# Designing a minibinder against hemerythrin

The target is hemerythrin from Anaerolineae.

Target sequence: MYNPKTLNWSEEMGTGDPEIDAQHSYLINFFNELGESIRKGYAPEDIEKVLKIMRFYAEWHFEKEENCMERHHCPAAKINQNAHAVFIQKLNTYQKEYEQSGGSVELAIKIHENLTEWIVNHILVVDTQLRPCIADEK

Starting binder: MSPEIFILLLQELFEHGKNSPGFDADVMVLMLRHMYRFYLRSKDDDDDNDDDEDVDEDDEEEIEEFLEYLIEKLEESDQ

Folding the sequences together gives this model.
């Protein structure tokens, strides 16, 4: 039985940009809802929709975030761009797995665990580096 | 999350979706409705101070009207 951990947005994830913070808060909720859906047994047929939503949202969110770091001349801008490319590559890999197997509970769990771990660490380690950049510019 | 930030989020995602290759209106509708439920839940967690019957109802109605407008626009384009 899959027992996903519930994630909560917290102030230590804050970037200093309220729009970026809102975007992160929703993304965390999206992963929580995915985990709950898997726990309830609704996983395999929804994998394609999950991957489509994640790709659409992530590409939009990453563009907004990268532009924000560029506007504020953040030293983390390049590291952030490279990390975002890794996430997109993970989505491409999961899309190929879905196309080959047609979906499974195991694939859904793999997607949820891997991408949740990635995004939380990314927010805490990389995206929070926006905070000093925004504060310095007033 | 403030209602102004949430409305901006909805608008920007709607515009991004309409400009994106491979746009899927059904996926966008699902995402927008899911985002609204998230917004309502986040306000409920913050609303344990119930001293005034407040402005929040006006904000929620405004957001719901905007959401339905965006969904109608998406469904019109799904011909």

However plausible they seem, the structures and binding effects described here are computed predictions, not measurements.

1. Problem: What happens with His16Arg in the binder's first helix and Phe38Met in its second? Solution: The prediction is essentially unchanged, so the starting design remains the baseline, the best design so far. Arg16 keeps histidine's contacts with target Phe56 and Trp60 and adds a salt bridge to Glu63. Met38 still meets target Tyr26 and Asn29 but trades Ser25 for Glu33.

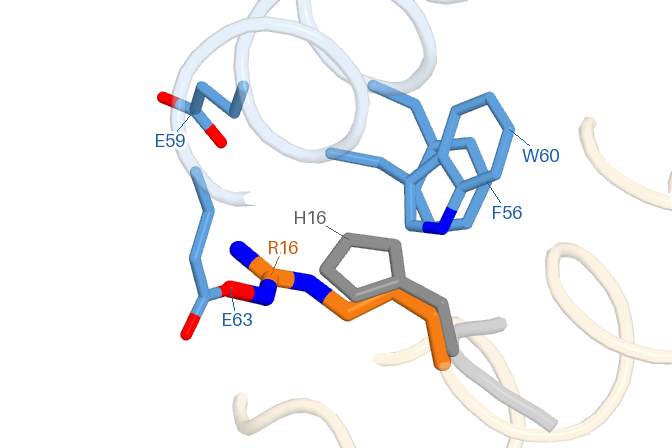
His16Arg beside target Phe56, Trp60 and Glu63, with the old side chain gray, the new one orange and target residues blue. Each close-up shows one of several predicted models, with close polar atoms joined by dashes; the text follows the consensus of the predictions, so the two can differ.

2. Problem: How do Met28Tyr and Phe38Asn, both in the second helix, fare? Solution: The design comes out behind in the prediction. In the baseline, Met28 rests on target Phe56, and binder Phe38 covers target Ser25, Tyr26 and Asn29. The variant has no reliable modelled placement, so its contacts are unknown and neither change can be singled out.

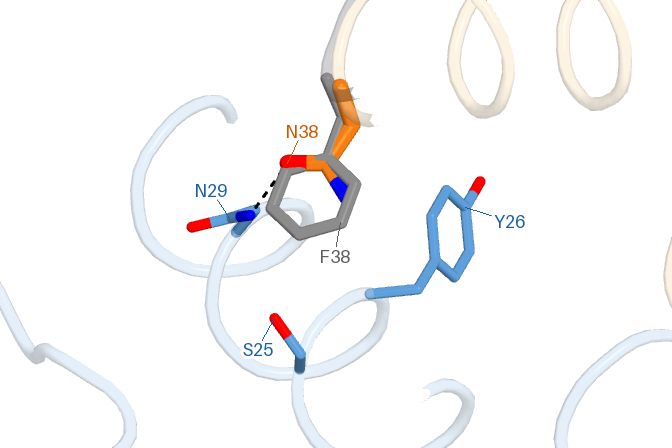
Phe38Asn near target Ser25, Tyr26 and Asn29.

3. Problem: What if the second helix takes Phe38Leu and Arg41Leu? Solution: This pair is expected to hurt. It removes the ring lying against target Tyr26 and the charge paired with target Glu33. Either loss might matter, but the new arrangement is too uncertain to tell.

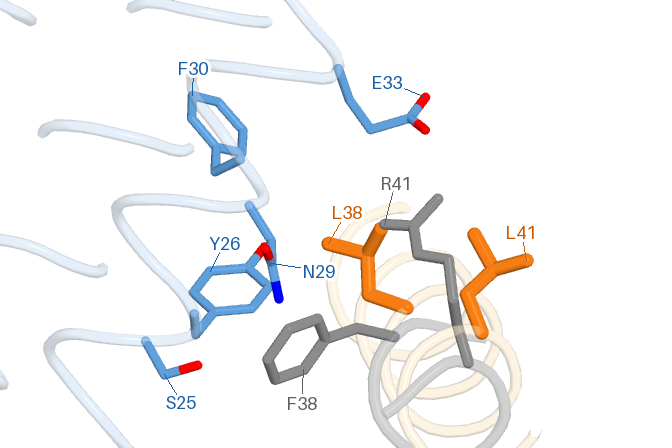
Phe38Leu and Arg41Leu near target Tyr26, Asn29 and Glu33.

4. Problem: What do His16Met and His34Gln, one in each helix, do? Solution: The variant is predicted to bind more weakly. The baseline's His16 lies against target Phe56 and Trp60, while its His34 touches target Glu33 and hydrogen-bonds to Tyr26. Flexible chains replace both rings, but without a dependable structure the cause stays open.

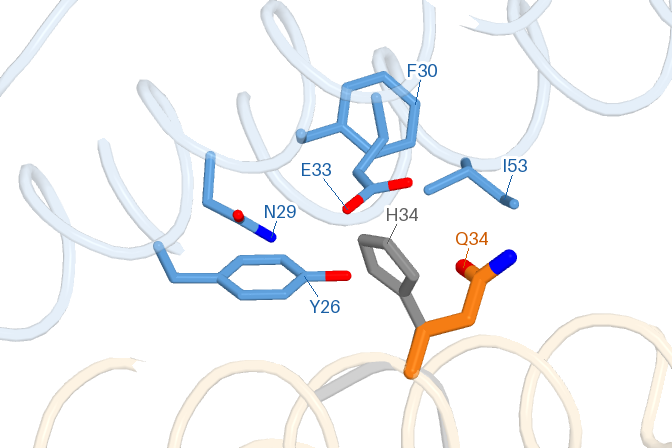
His34Gln near target Tyr26, Phe30 and Glu33.

5. Problem: What follows from Ser20Pro, in the loop between these helices, with Met28Ile? Solution: The design is far less likely to bind, by the model, and finds no convincing placement. Binder Ser20 only grazes target Phe56, which binder Met28 presses against. Proline restricts the backbone and may distort the loop, though this trial does not isolate it.

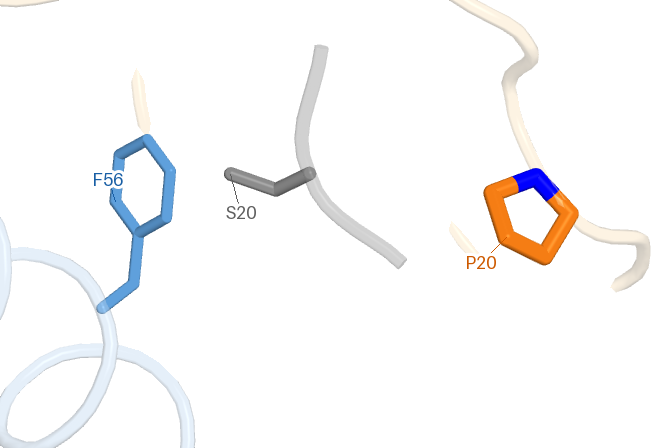
Ser20Pro near target Phe56.

6. Problem: How does the binder respond to His16Leu with Phe38His? Solution: It is expected to be a weaker binder. The changes remove the ring facing target Phe56 and Trp60 and make the ring facing target Tyr26 more polar. The new contacts cannot be established, nor can the responsible change.

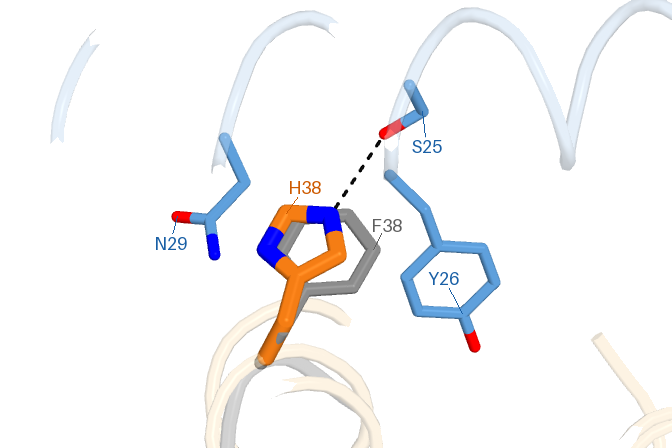
Phe38His near target Ser25, Tyr26 and Asn29.

7. Problem: What does the charge reversal Arg41Glu do alone? Solution: The prediction stays about level, and the change is not kept. A salt bridge with target Glu33 gives way to neighboring negative charges, while binder Glu12 gains packing against target Lys64. The lost bridge apparently contributes little, as is common for charge pairs exposed to water.

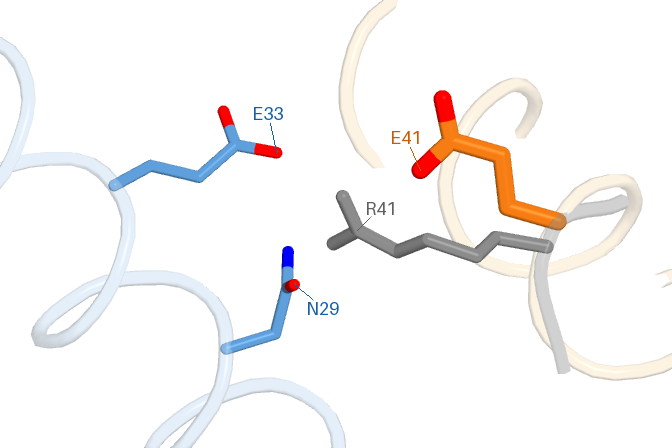
Arg41Glu near target Asn29 and Glu33.

8. Problem: What about Leu30Lys and Phe38Tyr in the second helix? Solution: The model makes this design less likely to bind. Binder Leu30 brushes target Lys49, so a lysine there might be repelled. Tyrosine adds a hydroxyl to the ring beside target Ser25, Tyr26 and Asn29. No trustworthy structure shows where either new side chain settles.

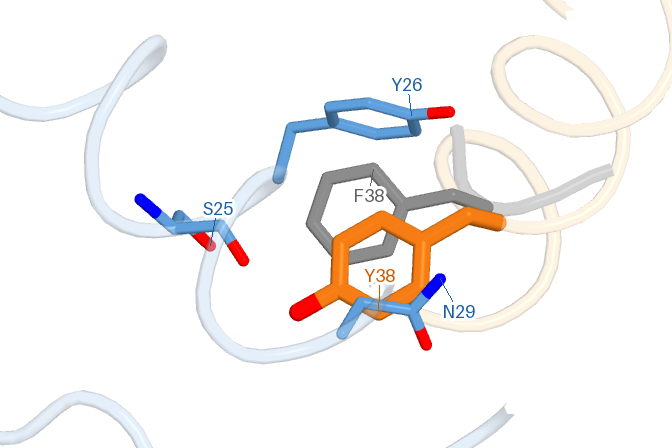
Phe38Tyr near target Ser25, Tyr26 and Asn29.

9. Problem: What does His16Arg do by itself? Solution: The design is predicted to bind more tightly and becomes the baseline. Arginine's long chain preserves the packing against target Phe56 and Trp60, while its positive tip reaches target Glu63. That salt bridge probably explains the gain, which Phe38Met seems to offset in the first trial.

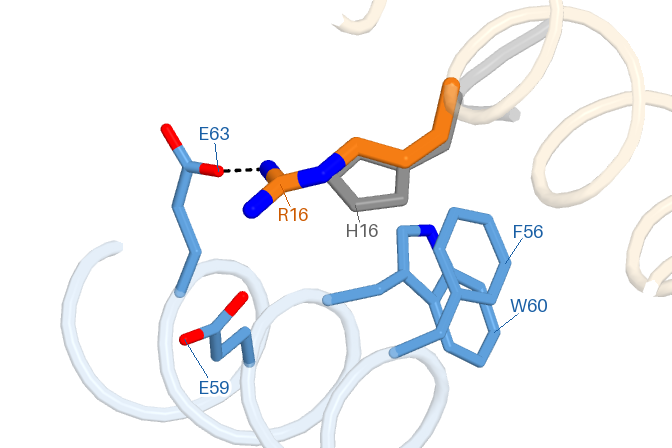
His16Arg near target Phe56, Glu59, Trp60 and Glu63.

10. Problem: What is the effect of Leu13Glu in the first helix? Solution: The variant comes out far behind in the prediction. Binder Leu13 nestles among target Phe56, Tyr57 and Trp60. Glutamate's placement is unresolved, but burying a charge among these aromatic rings would probably cost favorable interactions with water.

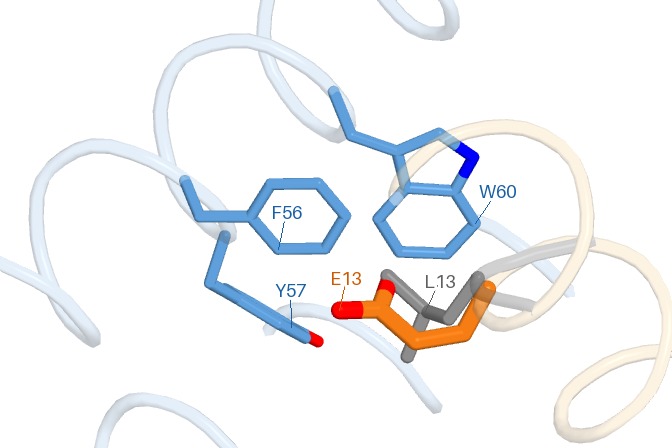
Leu13Glu near target Phe56, Tyr57 and Trp60.

11. Problem: What if that helix takes positive charges, Glu12Lys and Leu13Arg? Solution: A much weaker binder is expected, with no well-defined complex. The baseline's Glu12 leans on target Trp60 and pairs with Lys64, which lysine could repel. Arginine, like glutamate, puts a charge where Leu13 meets the target's aromatic patch. Both changes may contribute.

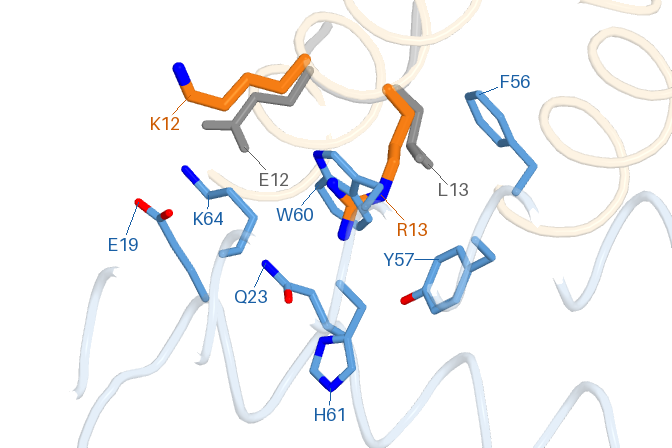
Glu12Lys and Leu13Arg near target Phe56, Tyr57, Trp60 and Lys64.

12. Problem: How do Leu8Arg in the first helix and His34Leu in the second fare? Solution: The design comes out far ahead in the prediction, and both changes are kept. Arg8 turns simple packing against target Glu19 into a salt bridge. His34 only skims target Tyr26 and Glu33 in this baseline, whereas Leu34 settles against target Phe30 and Glu33. Charge now meets opposite charge and leucine meets a nonpolar ring, so either could help. Other contacts shift too: binder Met1 and Phe6 reach target Tyr26, and binder Asp26 pairs with target Lys49, while binder Asp24 loses target Lys52.

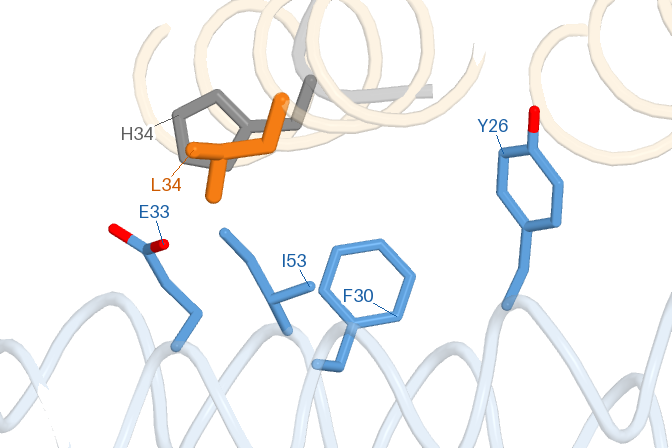
His34Leu near target Tyr26, Phe30 and Glu33.

13. Problem: What comes of Met1Gln at the binder's tip and Met35Glu in its second helix? Solution: Binding is predicted to weaken. Met1 lies against target Ala22 and Tyr26, but Gln1 scarcely reaches that tyrosine. Glu35 retains target Tyr26 but loses methionine's contact with Phe30. Reduced nonpolar packing may outweigh the new salt bridges from binder Arg37 and Arg41 to target Glu33.

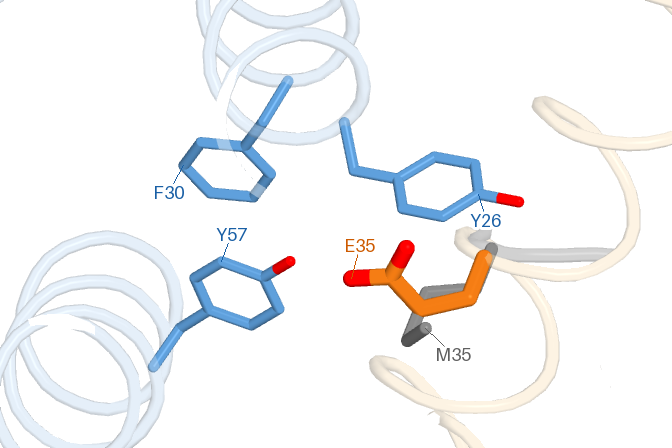
Met35Glu near target Tyr26, Phe30 and Tyr57.

14. Problem: What happens when Met28Ile and Phe38His are combined? Solution: The pair is expected to help and joins the baseline. Ile28 keeps methionine's contact with target Phe56. His38 stays against target Tyr26 and Asn29, gives up Phe30 and hydrogen-bonds to Ser25, suggesting that a polar ring suits this spot. Binder Met31 and Met35 also gain contact with target Tyr57. Neither change earns the credit alone, and both appear in earlier losing trials, so partners and background seem to matter.

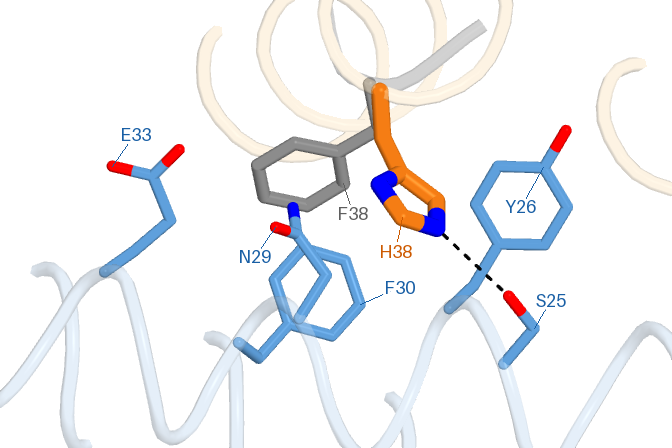
Phe38His near target Ser25, Tyr26, Asn29 and Phe30.

15. Problem: What does Arg41Gln do? Solution: It makes little predicted difference, and the baseline stands. Binder Arg41 by now hardly reaches target Glu33, and glutamine makes no lasting target contact. As with the charge reversal, this position appears peripheral.

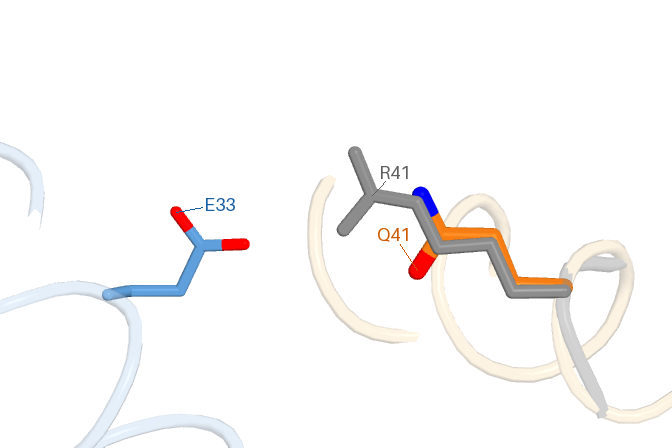
Arg41Gln near target Glu33.

16. Problem: How do Ile5Met and Phe6Leu, early in the first helix, compare? Solution: They come out about even in the prediction and are not adopted. Met5 adds target Ala22 to isoleucine's contacts with Pro18 and Glu19, while Leu6 takes phenylalanine's place against target Tyr26. These sites seem to tolerate different nonpolar shapes.

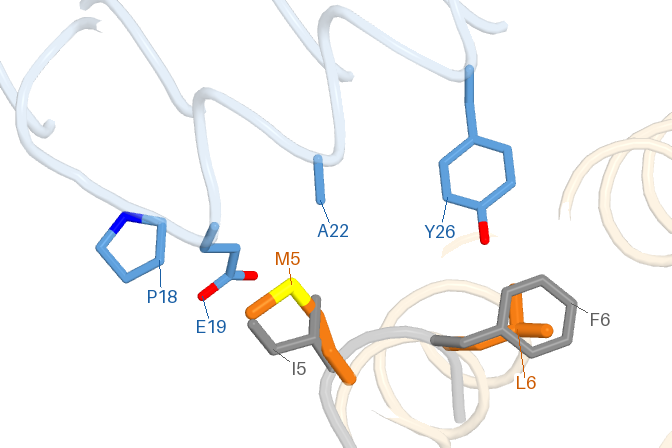
Ile5Met and Phe6Leu near target Pro18, Glu19, Ala22 and Tyr26.

17. Problem: What results from Gly17Ala in the first helix and Asp47Ala in a loop? Solution: Expected binding is about the same, so neither is kept. Binder position 17 only brushes target Phe56 with either residue, and position 47 has no steady partner on the target. Binder Met1 loses target Ala22 without evident cost.

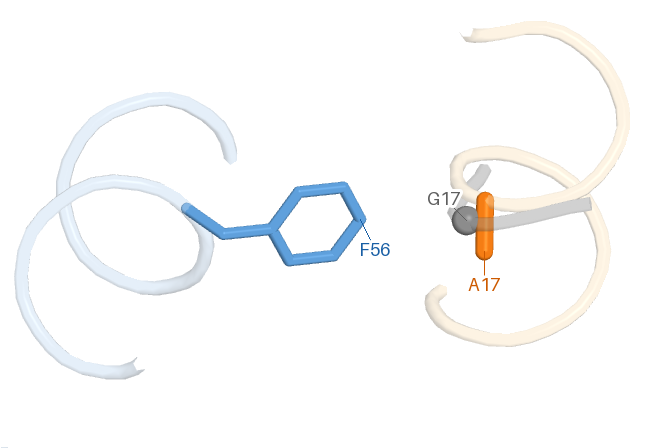
Gly17Ala near target Phe56.

The best design comes from trial 14 and carries Leu8Arg, His16Arg, Met28Ile, His34Leu and Phe38His. It is predicted to bind much more tightly than the start, with a confidently modelled interface.

Final binder: MSPEIFIRLLQELFERGKNSPGFDADVIVLMLRLMYRHYLRSKDDDDDNDDDEDVDEDDEEEIEEFLEYLIEKLEESDQ

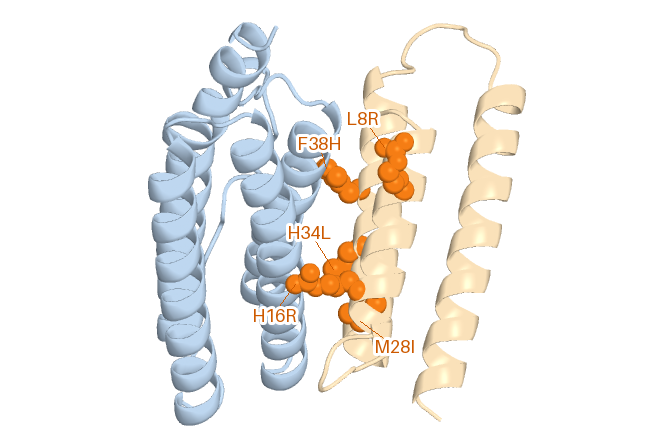
The final complex, with the target pale blue, the binder pale orange and side chains that differ from the start as orange spheres.

For this target, the predictions favor a nonpolar core bordered by complementary charges. Binder Leu13, Ile28 and Met31 cover the target's patch of Phe56, Tyr57 and Trp60, while binder Leu9, Leu34 and Met35 cover the area around target Tyr26 and Phe30. At the border, binder Arg8, Glu12 and Arg16 pair with target Glu19, Lys64 and Glu63, respectively, and binder His38 offers target Ser25 a hydrogen bond. Of the retained changes, only His16Arg shows its predicted benefit in isolation.

Binder positions 5, 6, 17, 41 and 47 tolerate the substitutions tried. The predictions argue against charge at position 13 and, less certainly because the changes come in pairs, against proline at 20, lysine at 12 and glutamate at 35.